# A minibinder against a bacterial YciI family protein

The target is a YciI family protein from bacteria.

Target sequence: MQFMLLIHGDERISNAATPPDATVMSPAYTAYNAALVKSGAMIAGSRLRPTSDATSVRIRNGRTEVLNGPYAETKEQFGGYYLIEAPDLDAAMDWATKCPATQTGTIEVRPVVAN

Starting binder sequence: QRKRKIITDKQFGNIYTFTKDEVTYRFPSGDEVVFTPKQFRRFIRIQYSDPRIRRKFLRALRKARSQ

Folding the sequences together gives this model.
Amino acid sequence: MQFMLLIHGDERISNAATPPDATVMSPAYTAYNAALVKSGAMIAGSRLRPTSDATSVRIRNGRTEVLNGPYAETKEQFGGYYLIEAPDLDAAMDWATKCPATQTGTIEVRPVVAN
Amino acid sequence: QRKRKIITDKQFGNIYTFTKDEVTYRFPSGDEVVFTPKQFRRFIRIQYSDPRIRRKFLRALRKARSQ
Repeated sequence: MQFMLLIHGDERISNAATPPDATVMSPAYTAYNAALVKSGAMIAGSRLRPTSDATSVRIRNGRTEVLNGPYAETKEQFGGYYLIEAPDLDAAMDWATKCPATQTGTIEVRPVVAN
Repeated sequence: QRKRKIITDKQFGNIYTFTKDEVTYRFPSGDEVVFTPKQFRRFIRIQYSDPRIRRKFLRALRKARSQ
């Protein structure tokens, strides 16, 4: 089964710890990424750019509407993700609890619709 | 097999050693992770957002494997 680990956090805390333009990743994240890859669970993952770089689009009454900035204005913002292969929710939750992001934010574990 | 190429990433302070069949990543603590080429390709996609940095590592991997 595939699961999304959707990382939500306070951008001010995340940007202070690791600036968006930095190529340095913390040892904790490096170890976590290595563990995911070694286990064979890693399918994909990425950190997103800041919400100030976000653009949203929708069509209403035949008109394209564009919003600069994040679609949702919340204290914790969507800032990154992992796509993982795990046998069940318990295994996916185990990976989620090991993620460094749990210390400063929240990980939403969402099963992916089966192909 | 013989050690083929070493890349030191000063921004991370870590050392990558490339051989034909393995890439070894050494943490500053001295701990090591050994990747197969497939595992390493997956690792660098998540580890580095800059495609120029990723290409540098992929070139090193290709050179080590072509021996």

Every structure here is a computed model, and the changes in binding reflect how a structure prediction model scored each variant's interface; nothing was measured.

## 1. Y25->H and F27->Y

Both mutations fell on binder strand 3. Y25 lay against the target's T30, and F27 against T30 and A31. The pair ranked worse than the starting design, which remained the current lead. H25 kept only a light contact with T30, and Y27 held A31 but lost T30. The added polarity probably suited this spot poorly.

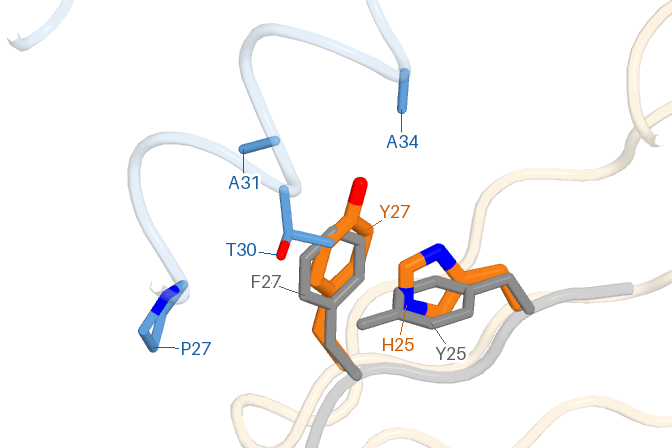
Y25->H and F27->Y on the binder, old side chains gray and new ones orange, near target residues T30, A31 and A34 in blue. These views use one predicted model apiece and draw its polar contacts as dashes; a bond that most other predictions lack is treated as absent in the text.

## 2. R42->L and I46->V

These mutations sat on binder helix 1. R42 lay along target V37 and hydrogen-bonded through its side chain to the backbone of target M42. I46 touched N33, M42, G45 and Y82. Together the changes were predicted to stabilize the complex, and both were carried into the new current lead. L42 now met V37 and M42, while V46 kept M42 and G45. Leucine's nonpolar side chain probably suits V37 and M42, though the two mutations were not separated.

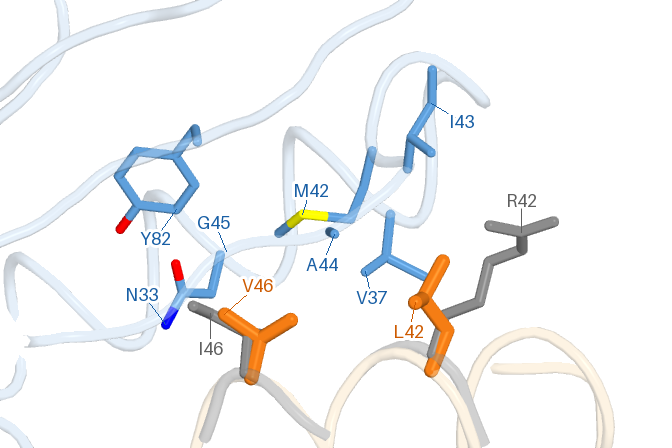
R42->L and I46->V on the binder, near target residues V37, M42 and G45.

## 3. F35->Y and F43->Q

Binder F35, on strand 4, touched target A34 and V37. F43, on helix 1, touched N33, A34 and V37. By the score this variant was inferior, and the current lead stood. Y35 kept A34 but lost V37. Q43 also lost V37, although its side chain gained hydrogen bonds to the backbone of T30 and A34. Those bonds probably did not make up for the lost nonpolar contact.

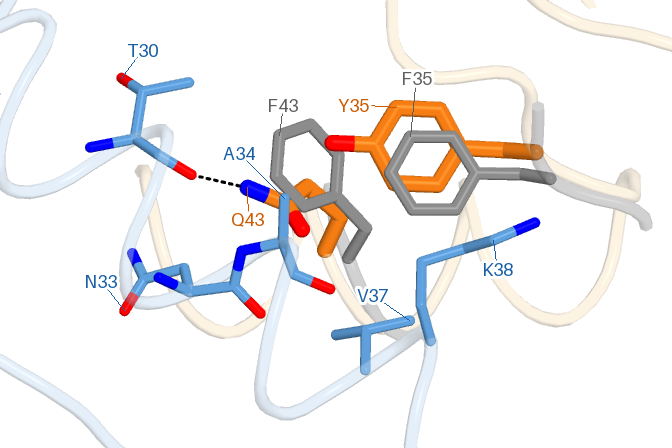
F35->Y and F43->Q on the binder, near target residues A34, V37 and K38.

## 4. V33->Y, Q39->M, L42->F and Q47->R

On strand 4, binder V33 touched target A34 and K38. The other three sites were on helix 1: Q39 met V37, L42 met V37 and M42, and Q47 lay against M25 and T30 while hydrogen-bonding to T30 and N33. The set was predicted to be strongly deleterious, and none of it was kept. The model could not place this variant reliably, so its contacts cannot be read and no single mutation can be blamed.

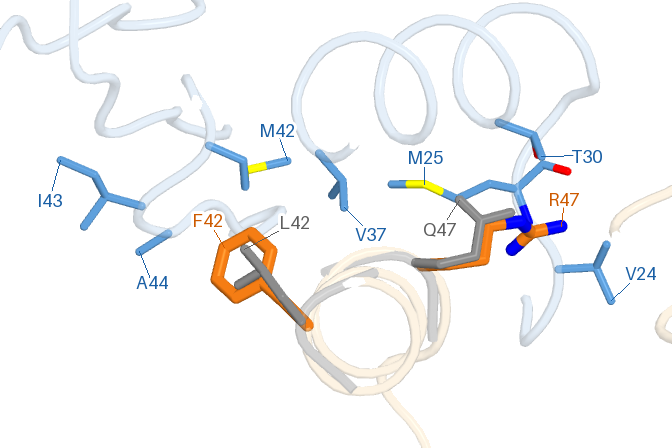
L42->F and Q47->R, with the variant laid onto the earlier design's pose, near target residues M25, T30, V37 and M42.

## 5. Y25->F and F35->L

Y25 still touched target T30 from strand 3, and F35 touched A34 and V37 from strand 4. The double mutant ranked worse, so the current lead was unchanged. F25 had no lasting contact with the target. L35 kept V37 and reached K38 but lost A34, and the neighboring binder residue F43 lost V37. Leucine lacks phenylalanine's flat ring, which may have mattered at 35.

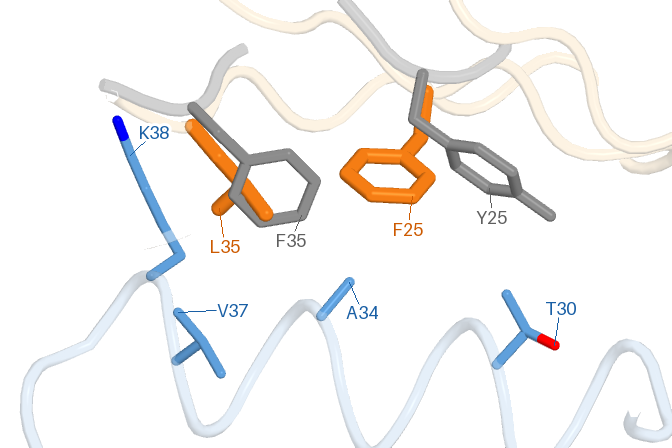
Y25->F and F35->L on the binder, near target residues T30, A34, V37 and K38.

## 6. F27->L, L42->I, Y48->F and D50->S

F27 on strand 3 touched target T30 and A31, and L42 on helix 1 touched V37 and M42. In a binder loop, Y48 lightly met T23, and D50 lay against T23 as well. This combination was predicted to destabilize the complex and was dropped. I42 kept both of its partners and F48 gained V24, but L27 and S50 lost their target contacts. Smaller side chains at 27 and 50 may have left gaps.

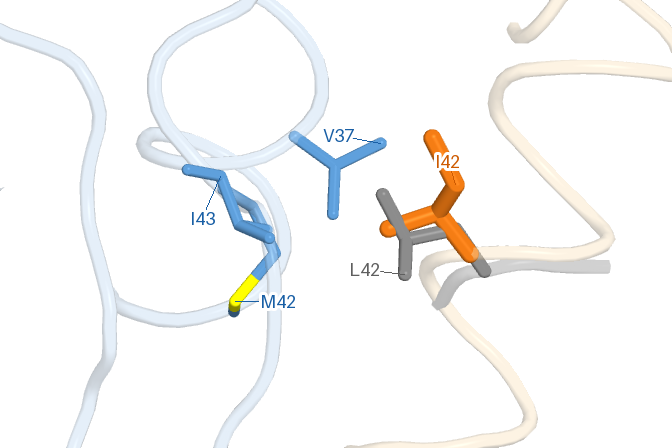
L42->I on the binder, near target residues V37, M42 and I43.

## 7. F12->L and F27->M

Binder F12, in a loop, touched target V24 and P27, while F27 on strand 3 touched T30 and A31. The score placed the pair below the current lead, which stayed in place. L12 held the same partners as F12, but M27 made no lasting contact, and V33 lost A34. The lost contacts probably contributed, though the test did not separate the two mutations.

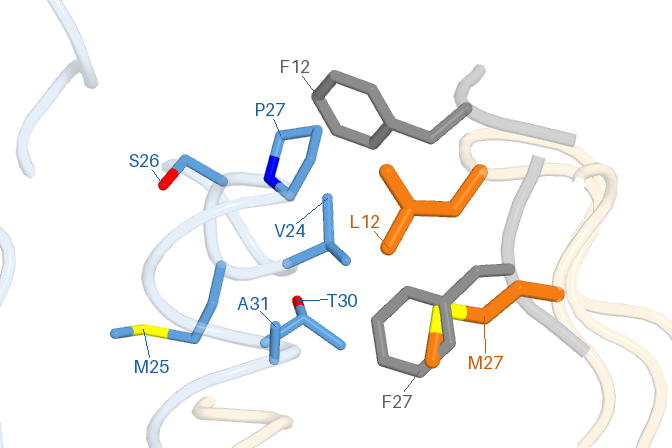
F12->L and F27->M on the binder, near target residues V24, P27, T30 and A31.

## 8. Q11->E and Y25->L

Q11, in a binder loop, had no lasting target contact. Y25, on strand 3, lay against T30. This variant was superior by the score, and both mutations entered the new current lead. E11 now lay against target V24, while L25 only lightly met T30 and A34. The contacts do not say which mutation helped, or why.

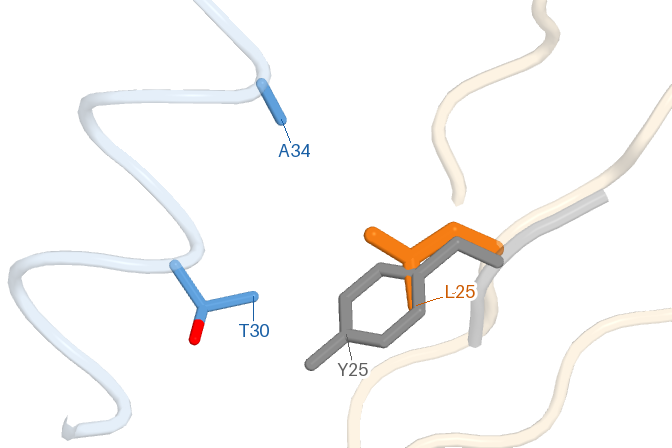
Y25->L on the binder, near target residues T30 and A34.

## 9. V34->P and F35->H

These neighbors sit on strand 4. V34 hydrogen-bonded to target K38 through its own backbone, and F35 touched A34 and V37. The variant ranked far worse, leaving the current lead as it was. P34 kept the bond to K38, but H35 had only light contact with A34 and V37. Histidine's greater polarity is a likely handicap beside these nonpolar residues.

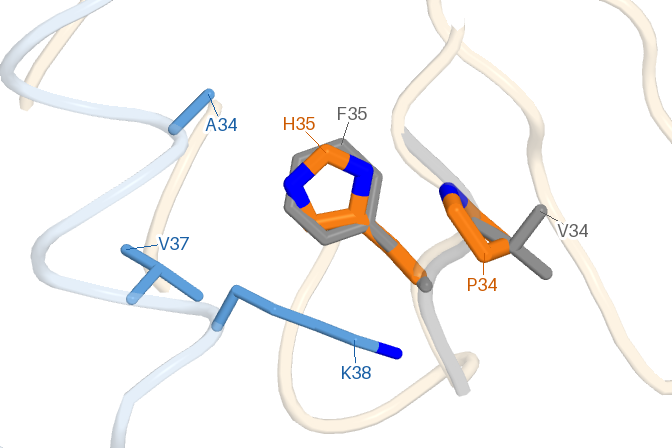
V34->P and F35->H on the binder, near target residues A34, V37 and K38.

## 10. R2->D and R52->E

R2, in a loop, and R52, on helix 2, both lacked lasting target contacts. Swapping their positive charges for negative ones was predicted to be neutral, and the current lead was retained. Neither new residue reached the target, though V33 gained K38. Distance from the interface probably explains the small effect.

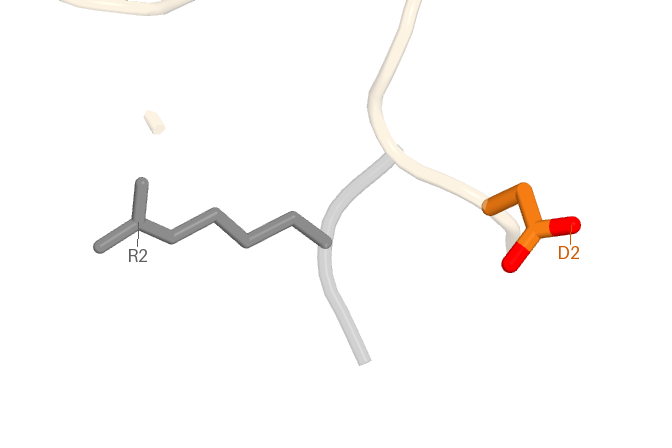
R2->D, with the old binder laid onto the new pose and no target residue close enough to be drawn.

## 11. F12->L, F27->M, V34->T and L58->F

In the current lead, loop residue F12 touched target V24, M25, S26 and P27, and F27 touched T30 and A31. V34 made its backbone hydrogen bond to K38, while L58, on helix 2, had no lasting target contact. The set was predicted to be beneficial, and all four mutations became part of the new current lead. L12, M27 and T34 kept the contacts of the residues they replaced, F58 still made none, and V33 gained K38. F12->L and F27->M had ranked worse in step 7, but on an earlier lead and without the other two changes, so the contacts do not settle where the gain came from.

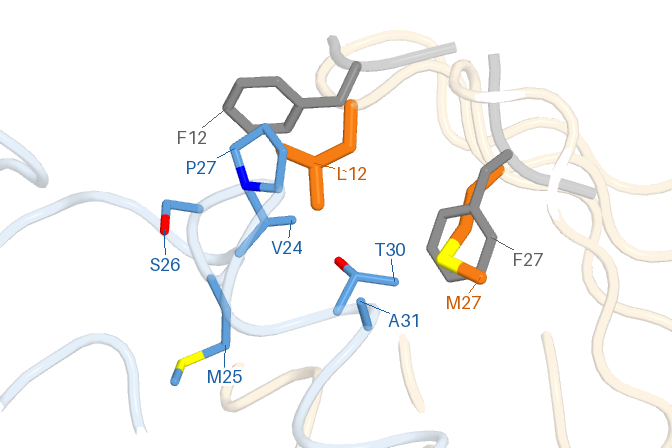
F12->L and F27->M on the binder, near target residues V24, M25, P27, T30 and A31.

## 12. K5->R, L12->N, M27->F and F57->Y

L12 touched target V24, M25, S26 and P27, and M27 touched T30 and A31. K5 on strand 1 and F57 on helix 2 had no lasting target contacts. The four mutations together ranked worse, and the current lead held. F27 kept its partners, but N12 lost its whole patch, leaving a light touch on T30. Asparagine's polarity is a plausible reason.

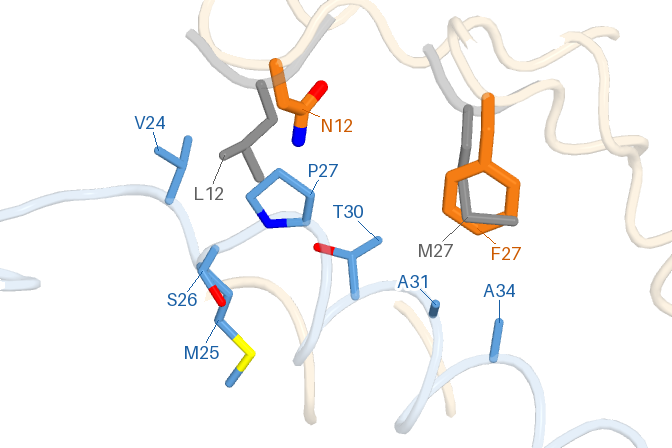
L12->N and M27->F on the binder, near target residues V24, M25, P27, T30 and A31.

## 13. V46->I and Q47->W

On helix 1, V46 touched target M42 and G45, and Q47 touched T30 while hydrogen-bonding to T30 and N33. The pair was predicted to destabilize the complex strongly and was not carried forward. I46 added A44, and W47 met M25, Y29 and T30, but the hydrogen bonds to T30 and N33 were gone. Their loss, or tryptophan's bulk, may explain the drop.

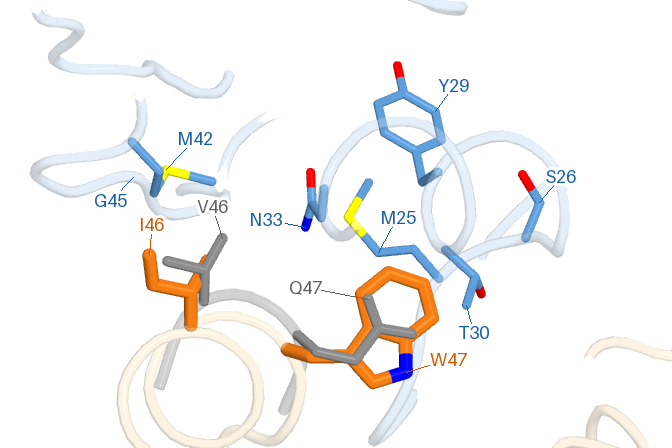
V46->I and Q47->W on the binder, near target residues M25, T30, N33, M42 and G45.

## 14. L12->E and F35->G

L12 covered target V24, M25, S26 and P27 from its loop, and F35 touched A34 and V37 from strand 4. This double mutant was far inferior by the score, and the current lead was kept. Neither E12 nor G35 held any lasting target contact, and T34 lost its backbone hydrogen bond to K38. A charge at 12 and a missing side chain at 35 both probably suit these nonpolar surfaces badly.

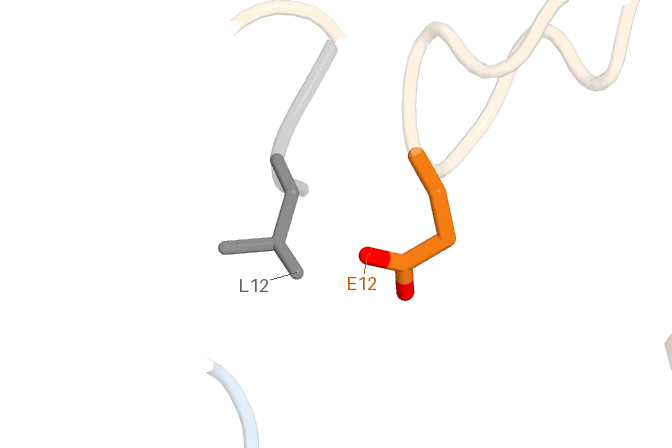
L12->E, with the old binder laid onto the new pose and no target residue close enough to be drawn.

## 15. E11->Y, N14->H, Q39->M and Y48->M

Loop residues E11 and Y48 each lay against target V24. N14 on strand 2 lightly met T30, and Q39 on helix 1 touched V37. The combination was predicted to be highly deleterious, and the current lead did not change. Y11 lost V24, but H14 gained T30, M39 added K38 and M48 kept V24. Elsewhere L12 lost M25 and M27 lost T30. The mixed contacts do not clearly explain so large a drop.

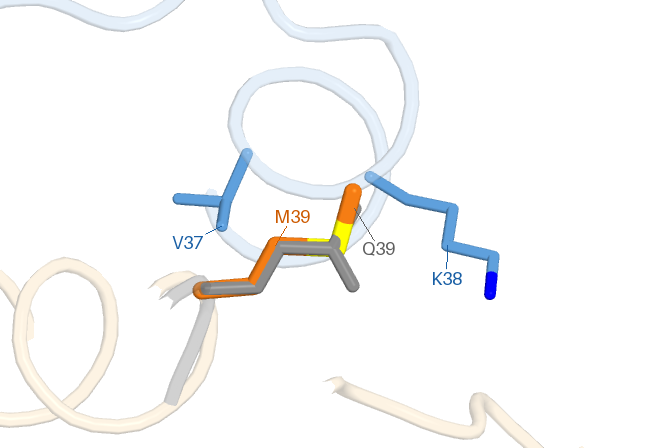
Q39->M on the binder, near target residues V37 and K38.

## 16. D9->E and Q39->M

D9, on strand 1, lightly met target V24, and Q39 touched V37. The score barely separated this pair from the current lead, which was kept. E9 behaved like D9, and M39 again reached both V37 and K38, while L12 lost M25. Each change was chemically modest at its point of contact, which may be why little shifted.

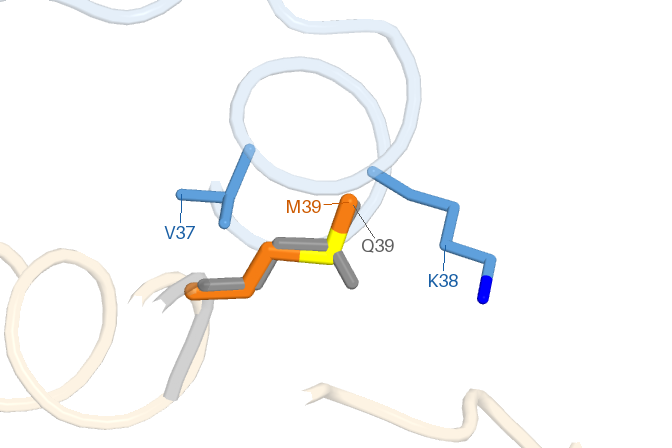
Q39->M on the binder, near target residues V37 and K38.

## 17. N14->S and L25->T

N14 lightly met target T30, and L25 on strand 3 lightly met T30 and A34. The two mutations ranked worse, and neither was kept. S14 and T25 had no lasting target contact. L12 gained T30 but lost M25 and S26, and M27 lost A31. The new side chains are smaller, which probably cost them their reach.

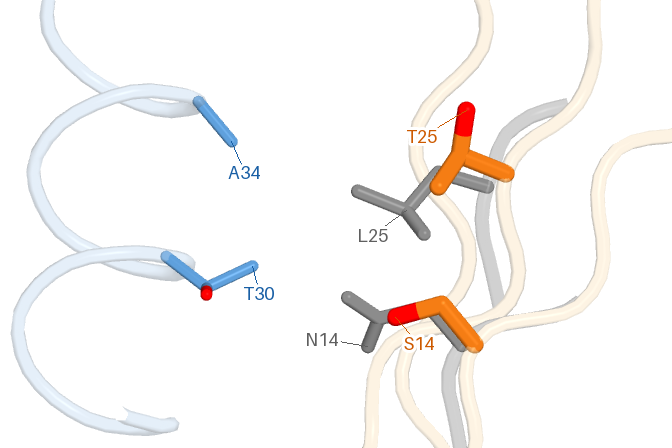
N14->S and L25->T on the binder, near target residues T30 and A34.

## 18. L12->H, L25->Q, V46->A and S49->G

L12 touched V24, M25, S26 and P27, L25 lightly met T30 and A34, and V46 touched M42 and G45. S49, in a loop, lightly met A22 and T23. The set was predicted to be strongly deleterious, and the current lead stood. H12 kept only V24, A46 lost G45, and G49 lost A22, while Q25 kept its light contacts. Less nonpolar surface at 12 and 46 is a likely factor.

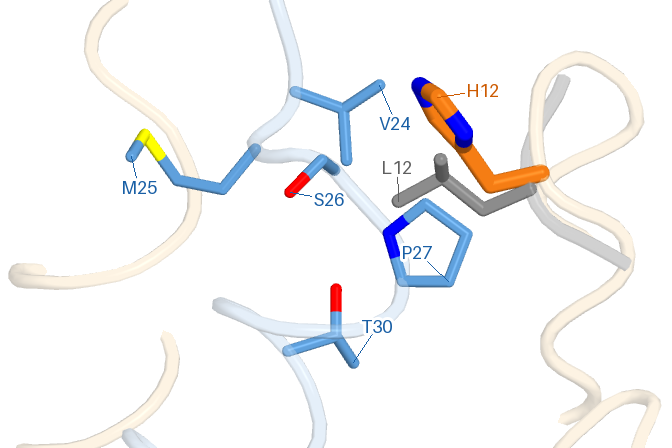
L12->H on the binder, near target residues V24, M25, S26, P27 and T30.

## 19. L12->F, L25->M, T34->L and S49->N

The starting contacts at 12, 25 and 49 were those of step 18, and T34 made its backbone hydrogen bond to K38. This variant ranked worse, so the current lead was unchanged. F12 and L34 kept their partners, M25 lay more firmly against T30, and N49 gained hydrogen bonds to A22 and T23. These contacts offer no explanation for the decline.

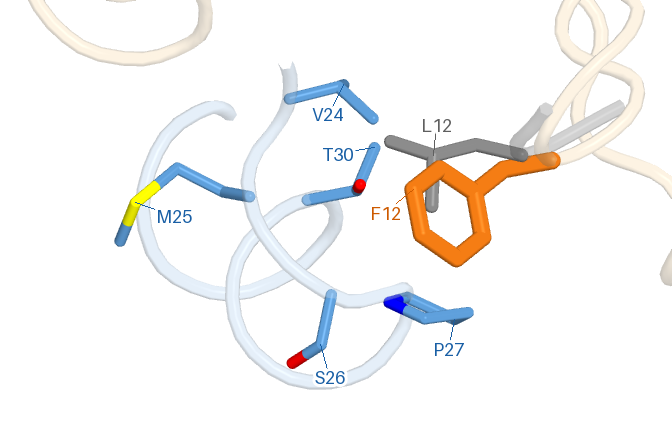
L12->F on the binder, near target residues V24, M25, S26, P27 and T30.

## What this target wants from a binder

The overall best design was the lead set in step 11, which ranked far better than the start by the score.

Final binder sequence: QRKRKIITDKELGNIYTFTKDEVTLRMPSGDEVTFTPKQFRLFIRVQYSDPRIRRKFFRALRKARSQ

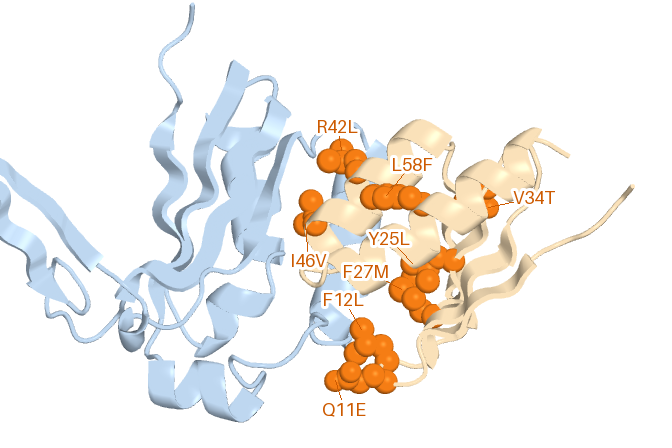
The whole final complex, target pale blue and binder pale orange, with the side chains that differ from the start as orange spheres.

The predictions favor nonpolar side chains over most of this interface. Binder position 12 faces target V24 to P27. Leucine and phenylalanine both cover that patch, while asparagine, histidine and glutamate lost most or all of it, always in variants that ranked worse. At 35, phenylalanine was kept throughout: tyrosine, leucine, histidine and glycine each appeared in losing variants. F43 also looks worth keeping against N33, A34 and V37.

On helix 1, leucine at 42 and valine at 46 suit V37, M42 and G45. Q47 is the polar exception, hydrogen-bonding to T30 and N33, and both variants that replaced it ranked far worse. Position 39 tolerates glutamine or methionine.

Positions 25 and 27 are less settled. Leucine at 25 and methionine at 27 belong to the best design, but methionine's result varied with its companions. At 34, the backbone bond to K38 survived several side chains, so it does not explain their different rankings.

The predictions advise against polar or charged groups at 12, and against losing the ring at 35. Most mutations were tested together, so these remain tendencies rather than isolated effects.